Researcher: The binder covers a surface of strands, loops and a short stretch of helix on a Hint domain-containing protein from Moraxellaceae. It is a minibinder of 84 residues.

Target: MTLKIESGFAAGTLVHTDQGLVPIEQIKVGDRVLSKPEDGIGAQVYKSVVRTVKTDNVPVRLVKCIAQEVRDQARRDRKYISDDELTNIIVTANHPFWVVGKGWVQAEDLRESDSFELNDGRLAKLYDNGGGMFTAARPIYHFPGDLSGWTIRFNEYGDDEGVSIVDVDLTPGIMRQRDTGVSYRETYLGWYKDHGQPYICTVYNLEVADTHTYYVADLGIWVKTI

Starting design: MPDDDYDPGGRTFPERLQDRIIELLREYLAEQGRPELADDYVERIREAFESRRGSSPDERLETRFRLLHATNRGDLARVDELLA

Structure prediction before any mutation:
């Protein structure tokens, strides 16, 4: 018998409310969050939070995304995306995201080409140049006792093959990632699995009246309660 | 090991990792207007790993990764702690 793993977001994850952006761990029952009917039909509306959920000791993943216009401009200019242009979300593997053309997709099933419709109607792209074998929402690992964690990004083929180490700042409320520039030809996953530990943390989720959805991150990514 | 020989230039992975740490540290110190501190940090890094010759290769590699992450985010206090 497998126990259900609760879903949610790390502390510091911003939620769109009628009072502006509020960290998810500060949301209370009765607060009004920006929402939309979960079938995608209907206008955005503020709905009351009917329950807050806090779950300790849950493994998390890094979801990275970027506004589509910013990504498209960088591709036209053949420039790398800077860390400041990325939106980082630390979330459980099973949390559903609305993906254009696919519907509700759990974080672990997100793929490099997936697009999100933002609360303001813009599109965002999942940012990950990983290989097809691995989910774009990378597990976070750490060395216990540090405020730093990492994920592994698979490099595109060409002159920069192998894997890259992506640093993740685990300071509460900071969801910054930065590619370290360390690359290793051929996958080094075995070593990292042997020497790192899955990062586990407290995650937060919301039950939203009627619509069961809300928007996270400044960028406005549409998500739902499981 | 065999995994240490992936670099066409003949450097091992721990050597490449240390070179990258030093590169990031020089960049950070220059950005902070303190490039004169770089050579001292480089010497301290080399001395720290020389003094750890008795520890396991895995422990030294882990320390290098901790140092990489601290350096990448500009956390000099953590760098100092790791080098102690």
């Amino acid at each position: 018998m497998t126990l259900k793993i609760e879903s949610g977001f790390a502390a510091g994850t911003l939620v769109h409310t009628d009072q502006g952006l509020v960290p998810i761990e500060q949301i209370k029952v009765g607060d009004r969050v920006l929402s939309k009917p979960e079938d995608g039909i209907g206008a955005q509306v503020y709905k009351s939070v009917v329950r807050t959920v806090k779950t300790d000791n849950v493994p998390v993943r890094l979801v990275k995304c970027i506004a589509q216009e910013v990504r498209d401009q960088a591709r036209r200019d053949r420039k790398y995306i800077s860390d400041d242009e990325l939106t980082n979300i630390i979330v459980t593997a099973n949390h559903p995201f609305w993906v254009v053309g696919k519907g509700w997709v759990q974080a672990e099933d997100l793929r490099e080409s997936d697009s999100f419709e933002l609360n303001d109607g813009r599109l965002a792209k999942l940012y990950d140049n990983g290989g097809g074998m691995f989910t774009a929402a990378r597990p976070i690992y750490h060395f216990p006792g540090d405020l730093s964690g990492w994920t592994i990004r698979f490099n595109e083929y060409g002159d920069d093959e192998g894997v890259s180490i992506v640093d993740v700042d685990l300071t509460p409320g900071i969801m910054r990632q930065r590619d370290t520039g360390v690359s290793y030809r051929e996958t080094y996953l075995g070593w990292y699995k042997d020497h790192g530990q899955p990062y586990i943390c407290t995650v937060y989720n919301l039950e939203v009246a009627d619509t069961h959805t809300y928007y996270v991150a400044d960028l406005g990514i549409w998500v739902k309660t499981i | 090991m065999p995994d240490d020989d992936y670099d066409p230039g003949g450097r091992t992975f721990p050597e490449r990792l240390q070179d990258r740490i030093i590169e990031l540290l020089r960049e950070y110190l220059a950005e902070q207007g303190r490039p004169e501190l770089a050579d001292d940090y480089v010497e301290r890094i080399r001395e720290a790993f020389e003094s750890r010759r008795g520890s396991s290769p895995d422990e030294r590699l882990e320390t290098r990764f901790r140092l990489l992450h601290a350096t990448n985010r500009g956390d000099l206090a953590r760098v100092d702690e790791l080098l102690a």

How do they meet?

Modeller: Every structure and outcome here is computed, not measured. The binder's first helix lies against the target's loop around Val182, while its third runs past Trp191, Phe143, Asp146 and the strands bearing Trp150 and Asp167. All residues we name above 140 are the target's, and the rest are the binder's.

Researcher: What does glutamine in place of Leu68 do?

Modeller: It is computed to be unfavorable. Leu68, in the third helix, rests against Thr180 and Val182, and with glutamine the binder has no reliable placement. A polar amide probably suits those methyl groups poorly. The starting sequence remains the working design.

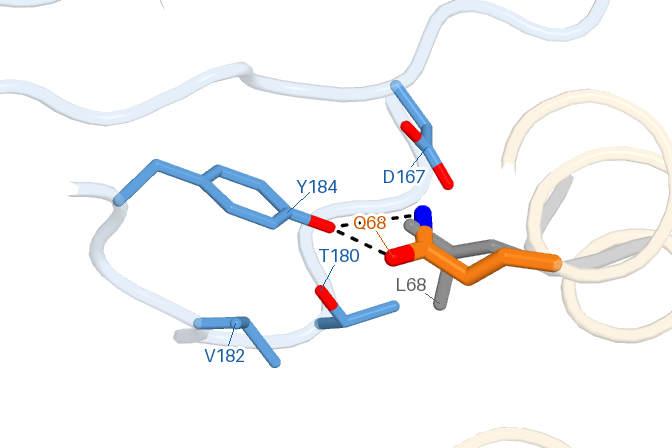
Glutamine in place of Leu68 near the target's Thr180 and Val182, with the old side chain gray, the new one orange and target residues blue. Here and below, any dashes link polar atoms that lie close in one sampled model; the description keeps to bonds found in a majority of the models.

Researcher: What about glutamate in place of both Asp3 and Asp58, with methionine in place of Arg20?

Modeller: That candidate is computed to be strongly unfavorable, and its position is uncertain. The aspartates only graze the target, whereas Arg20, in the first helix, touches Val182 and hydrogen-bonds to the Thr180 backbone. Methionine cannot donate that bond, a plausible cause, though it isn't tested alone.

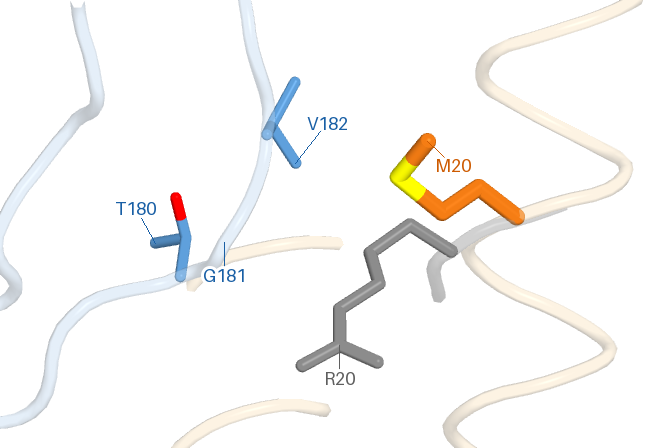
Methionine in place of Arg20, by the target's Thr180, Gly181 and Val182.

Researcher: And tryptophan in place of Arg66?

Modeller: Strongly unfavorable, by computation. Arg66, in the third helix, lies against Phe143 and forms a salt bridge with Asp146. Tryptophan gives no dependable complex, perhaps because it is bulky and uncharged.

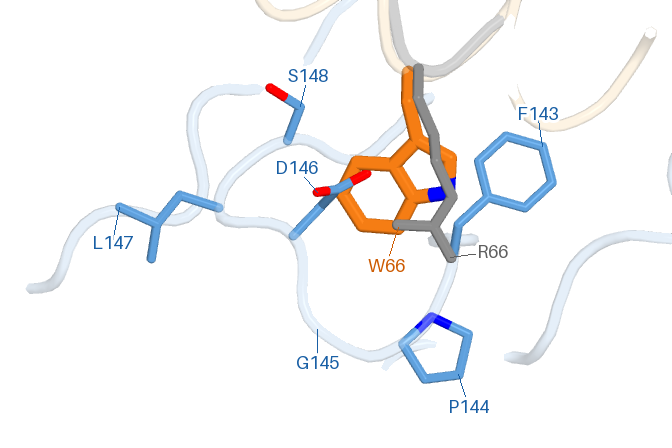
Tryptophan in place of Arg66, laid onto the earlier pose near the target's Phe143 and Asp146.

Researcher: Suppose we have serine in place of Met1, valine in place of Leu25 and phenylalanine in place of His69.

Modeller: Together they are computed to be favorable, and become the working design. Ser1 just brushes Glu186, and position 25 makes no lasting contact before or after. Phe69, in the third helix, gives up histidine's hydrogen bond to Asp167 but stays against Ser148, Trp150 and Asp167, adding Ile165 and Thr180. Arg73 gains a salt bridge with Asp167 and a bond to the Val168 backbone, and Arg16 a bond to the Ser183 backbone, while Asn72 loses one to the Arg178 backbone. Better nonpolar packing may contribute, but the credit belongs to the set.

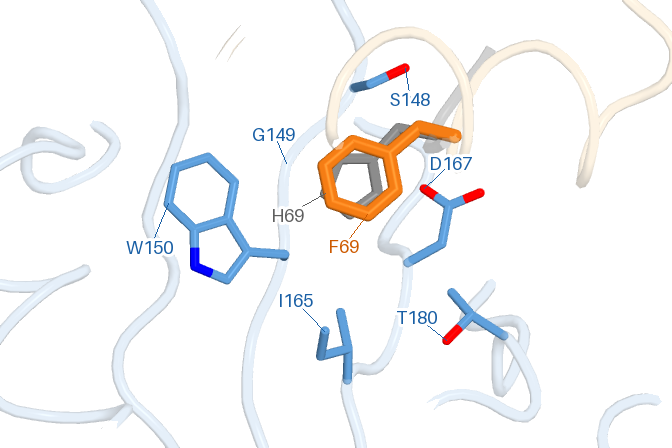
Phenylalanine in place of His69, among the target's Ser148, Trp150, Ile165, Asp167 and Thr180.

Researcher: How does lysine in place of Glu62 fare?

Modeller: It is computed to be favorable, and joins the working design. Both side chains reach from the third helix to Phe143, so contacts don't explain the gain. Positive charge may suit a region that includes Asp146.

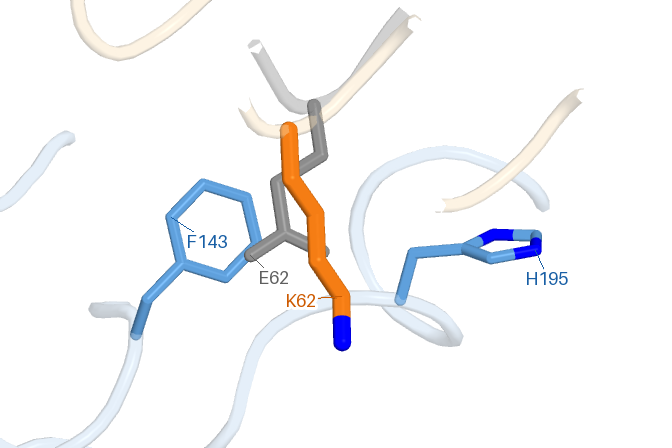
Lysine in place of Glu62, near the target's Phe143 and His195.

Researcher: Tyrosine in place of Leu17?

Modeller: The computed effect is neutral, so leucine stays. Tyrosine keeps this first-helix position's contact with Val182, reaches Ile165 and hydrogen-bonds to Tyr192, while Asp5 gains a bond to Tyr188. Extra contacts need not improve predicted binding.

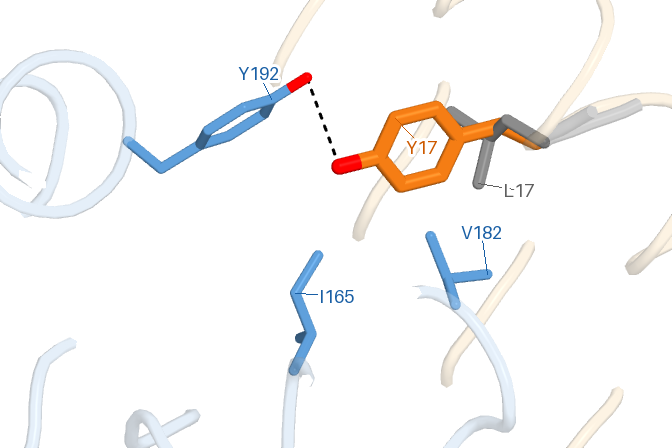
Tyrosine in place of Leu17, with the target's Ile165, Val182 and Tyr192.

Researcher: What of lysine in place of Arg66 and glycine in place of Phe69?

Modeller: The pair is computed to be very unfavorable, leaving no trustworthy arrangement. Lysine could in principle still pair with Asp146. Glycine removes the ring beside Trp150 and Ile165 and tends to weaken helices, making it the likelier cause.

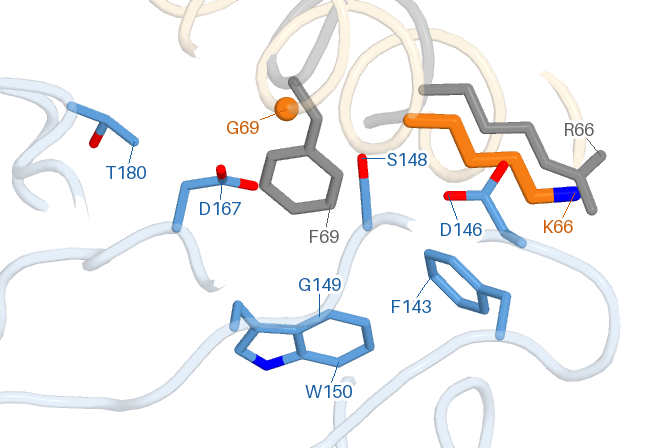
Lysine in place of Arg66 and glycine in place of Phe69, near the target's Asp146, Trp150 and Asp167.

Researcher: Does leucine in place of Phe13 matter?

Modeller: It is computed to make little difference, and isn't kept. Phe13, in the first helix, touches Val182, Tyr184 and Tyr192. Leucine retains only Tyr184, so a smaller nonpolar group apparently suffices.

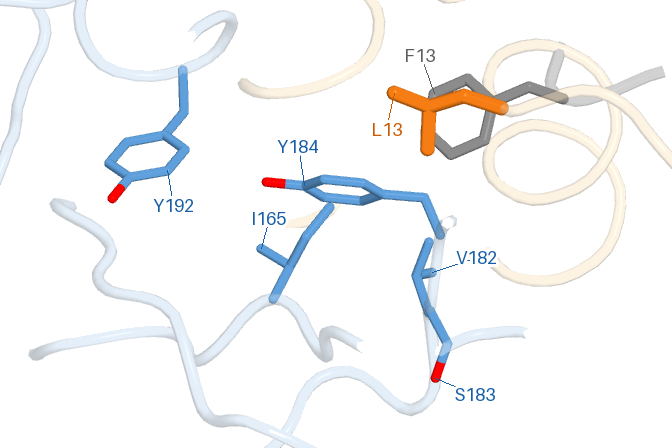
Leucine in place of Phe13, near the target's Val182, Tyr184 and Tyr192.

Researcher: Take serine in place of Leu68, with alanine in place of Arg78.

Modeller: This is computed to be highly unfavorable, and the binder's location becomes unclear. Arg78, in the fourth helix, only skims Asp146, while serine removes leucine's nonpolar cover for Thr180 and Val182. That fits the glutamine result, though either change could contribute.

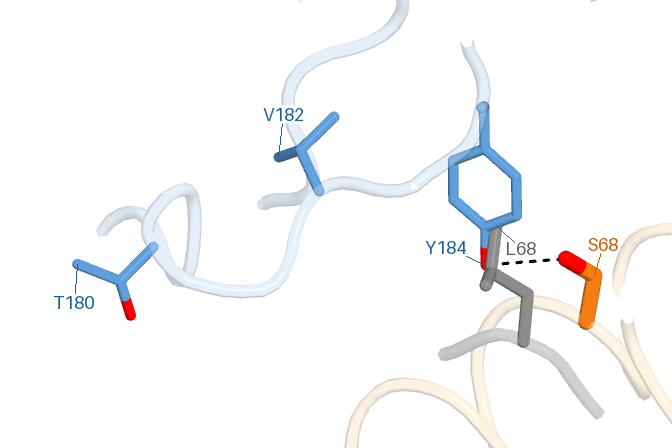
Serine in place of Leu68, beside the target's Thr180, Val182 and Tyr184.

Researcher: How about glutamine in place of Arg16, glutamate in place of Arg66 and asparagine in place of Arg73?

Modeller: The combination is computed to be strongly unfavorable. Position 16 loses its salt bridge with Glu161 and its bond to the Ser183 backbone. Glu66 puts a negative charge beside Asp146. Arg73 bridges Asp167 and Asp169 and bonds to Ser148 and the Val168 backbone, whereas asparagine only hydrogen-bonds to Asp167. Phe69 also leaves Ser148, though Tyr6 gains a bond to Tyr188. Lost charge pairing is the likely explanation, with no single change isolated.

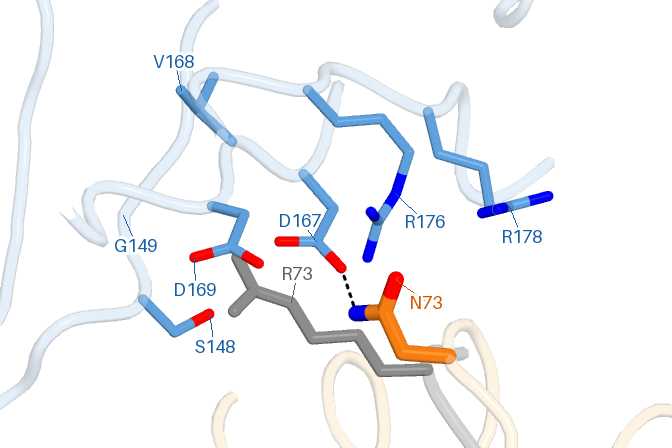
Asparagine in place of Arg73, near the target's Ser148, Asp167, Val168 and Asp169.

Researcher: And glutamine in place of Leu17, lysine in place of Arg20 and histidine in place of Phe69?

Modeller: Computed to be very unfavorable, without a credible binding position. Leu17 and Arg20 both touch Val182. Glutamine is more polar, lysine may miss the Thr180 backbone, and histidine restores a polar ring beside Trp150. Their effects can't be separated.

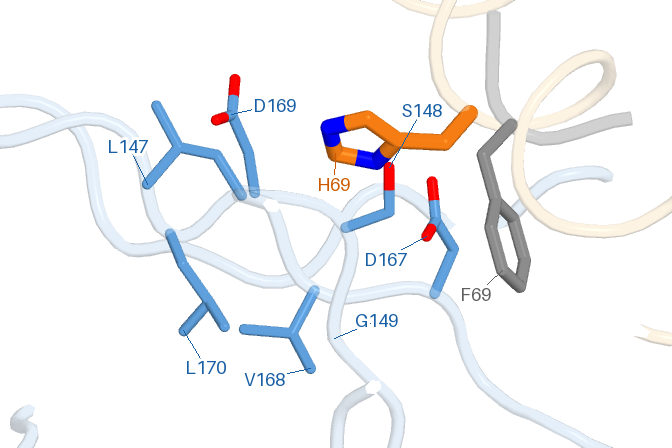
Histidine in place of Phe69, with the target's Ser148, Asp167 and Asp169.

Researcher: Consider tyrosine in place of both Pro8 and Phe13, and methionine in place of Asp58.

Modeller: That set is computed to be unfavorable. Loop position 8 loses contact with Asp160. Tyr13 leaves Val182, Tyr184 and Tyr192 and merely brushes Arg185 and Tyr188. Met58, in the third helix, trades a hydrogen bond to His195 for contact with Tyr192, and Arg16 loses its bond to Ser183. The hydroxyl at 13 may suit that nonpolar site poorly, but this is one of several possible causes.

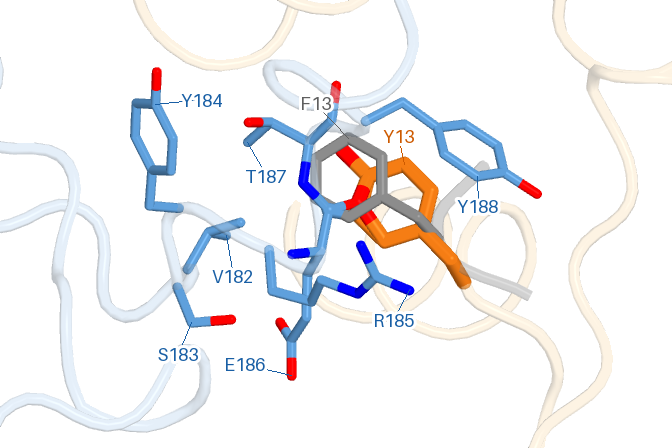
Tyrosine in place of Phe13, near the target's Val182, Tyr184, Arg185 and Tyr188.

Researcher: What happens with tyrosine in place of Phe69?

Modeller: It is computed to be strongly unfavorable. The ring still meets Ser148, Asp167 and Thr180 but loses Trp150 and Ile165, and Asn72 no longer rests against Arg178. The site seems unable to accommodate the added hydroxyl.

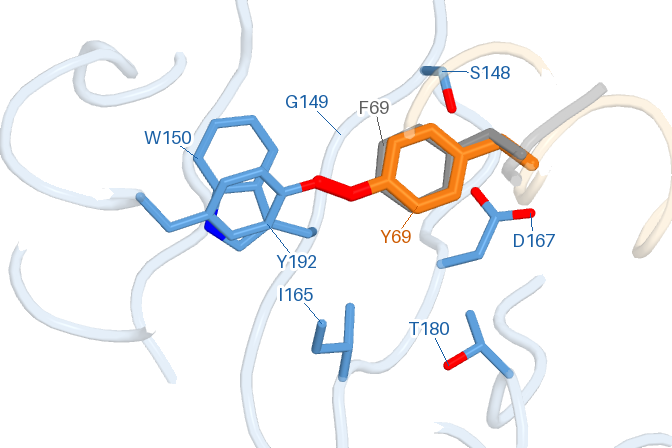
Tyrosine in place of Phe69, among the target's Ser148, Trp150, Ile165 and Asp167.

Researcher: Histidine in place of Asp4?

Modeller: It is computed to be neutral, and aspartate stays. Neither holds a steady target contact from this spot in the N-terminal loop.

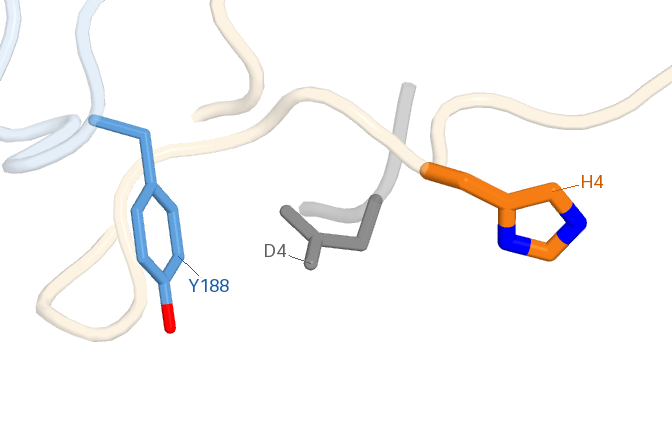
Histidine in place of Asp4, with the target's Tyr188.

Researcher: What about tyrosine in place of Arg20, phenylalanine in place of Asp58 and arginine in place of Leu61?

Modeller: These are computed to be highly unfavorable, and no placement is convincing. They replace the partners of the Thr180 backbone and His195, and put a charge where leucine meets Trp191. Any could be responsible.

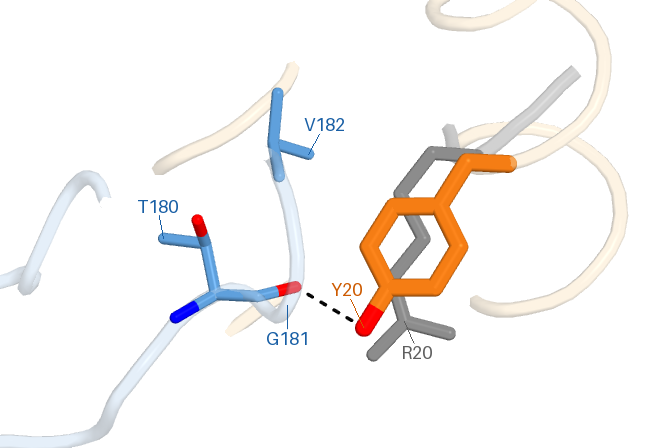
Tyrosine in place of Arg20, by the target's Thr180, Gly181 and Val182.

Researcher: And leucine in place of Pro2, with isoleucine in place of Tyr6?

Modeller: The two are computed to be favorable, and enter the working design. In the N-terminal loop, Leu2 keeps proline's contacts with Tyr188 and Trp191 and adds Tyr184. Tyr6 grazes Glu161 and Arg185, Ile6 only the latter, and Phe13 gains Ile165. Leucine may fill the aromatic patch better, though neither change is tested separately.

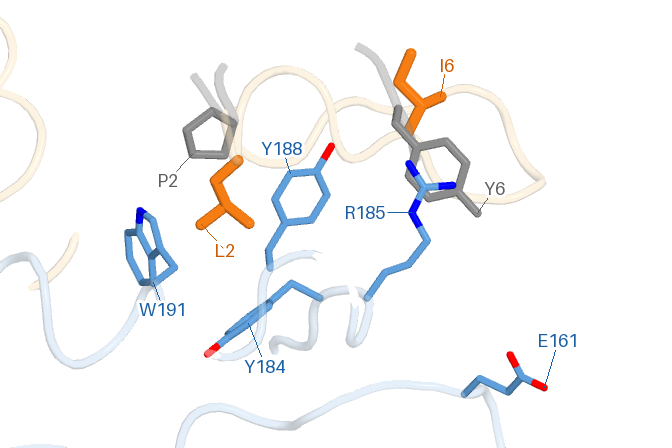
Leucine in place of Pro2 and isoleucine in place of Tyr6, near the target's Tyr184, Arg185, Tyr188 and Trp191.

Researcher: What does glutamine in place of Arg78 give?

Modeller: A result computed to be unfavorable. Only a faint contact with Asp146 disappears, which explains little, though longer-range attraction to that acid may matter.

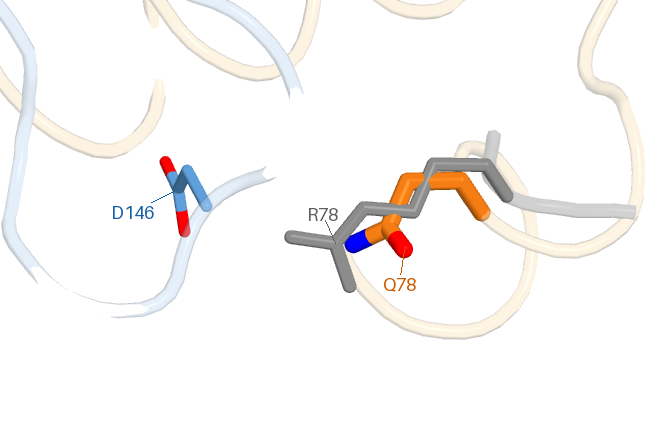
Glutamine in place of Arg78, near the target's Asp146.

Researcher: And glutamate in place of Lys62?

Modeller: This reversal is computed to be unfavorable, so lysine stays. Contact with Phe143 persists, again suggesting that charge makes the difference.

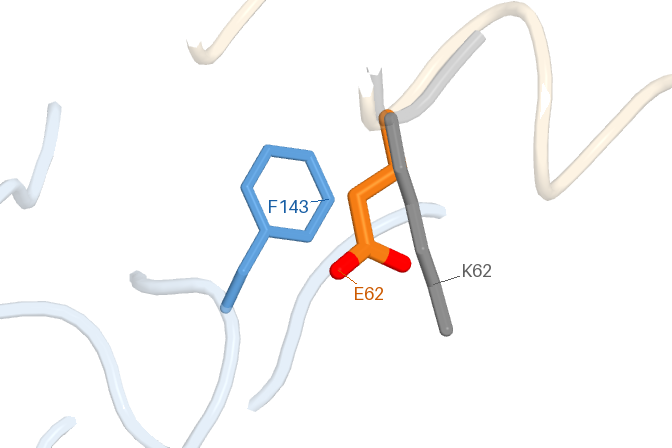
Glutamate in place of Lys62, beside the target's Phe143.

Researcher: Which design comes out best?

Modeller: The one carrying Ser1, Leu2, Ile6, Val25, Lys62 and Phe69. It is computed to be far more favorable than the start, with a confidently predicted interface.

Final design: SLDDDIDPGGRTFPERLQDRIIELVREYLAEQGRPELADDYVERIREAFESRRGSSPDERLKTRFRLLFATNRGDLARVDELLA

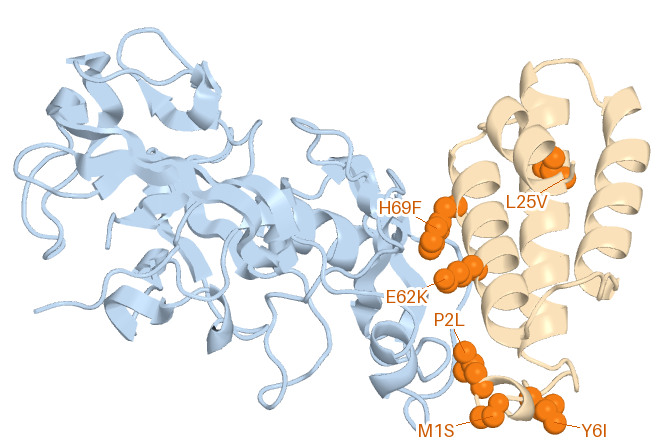
The whole final complex, with the target pale blue, the binder pale orange and side chains that differ from the start as orange spheres.

Researcher: So what does this target want from a binder?

Modeller: The predictions favor a nonpolar center: phenylalanine at 69 against Trp150, leucine at 68 against Thr180 and Val182, and phenylalanine or leucine at 13 by Tyr184. Leu2, Leu61 and the unvaried Phe65 surround Trp191. They also favor positive charge around that center: Arg66 by Asp146, Arg73 by Asp167 and Asp169, Lys62 and Arg78. Arg16 and Arg20 hold the target's loop backbone, although they, like Leu2, Leu61 and Arg73, are only changed in combinations. The predictions argue against polar residues at 68, tyrosine at 69, tryptophan at 66, and acids at 62 or, less certainly, 66.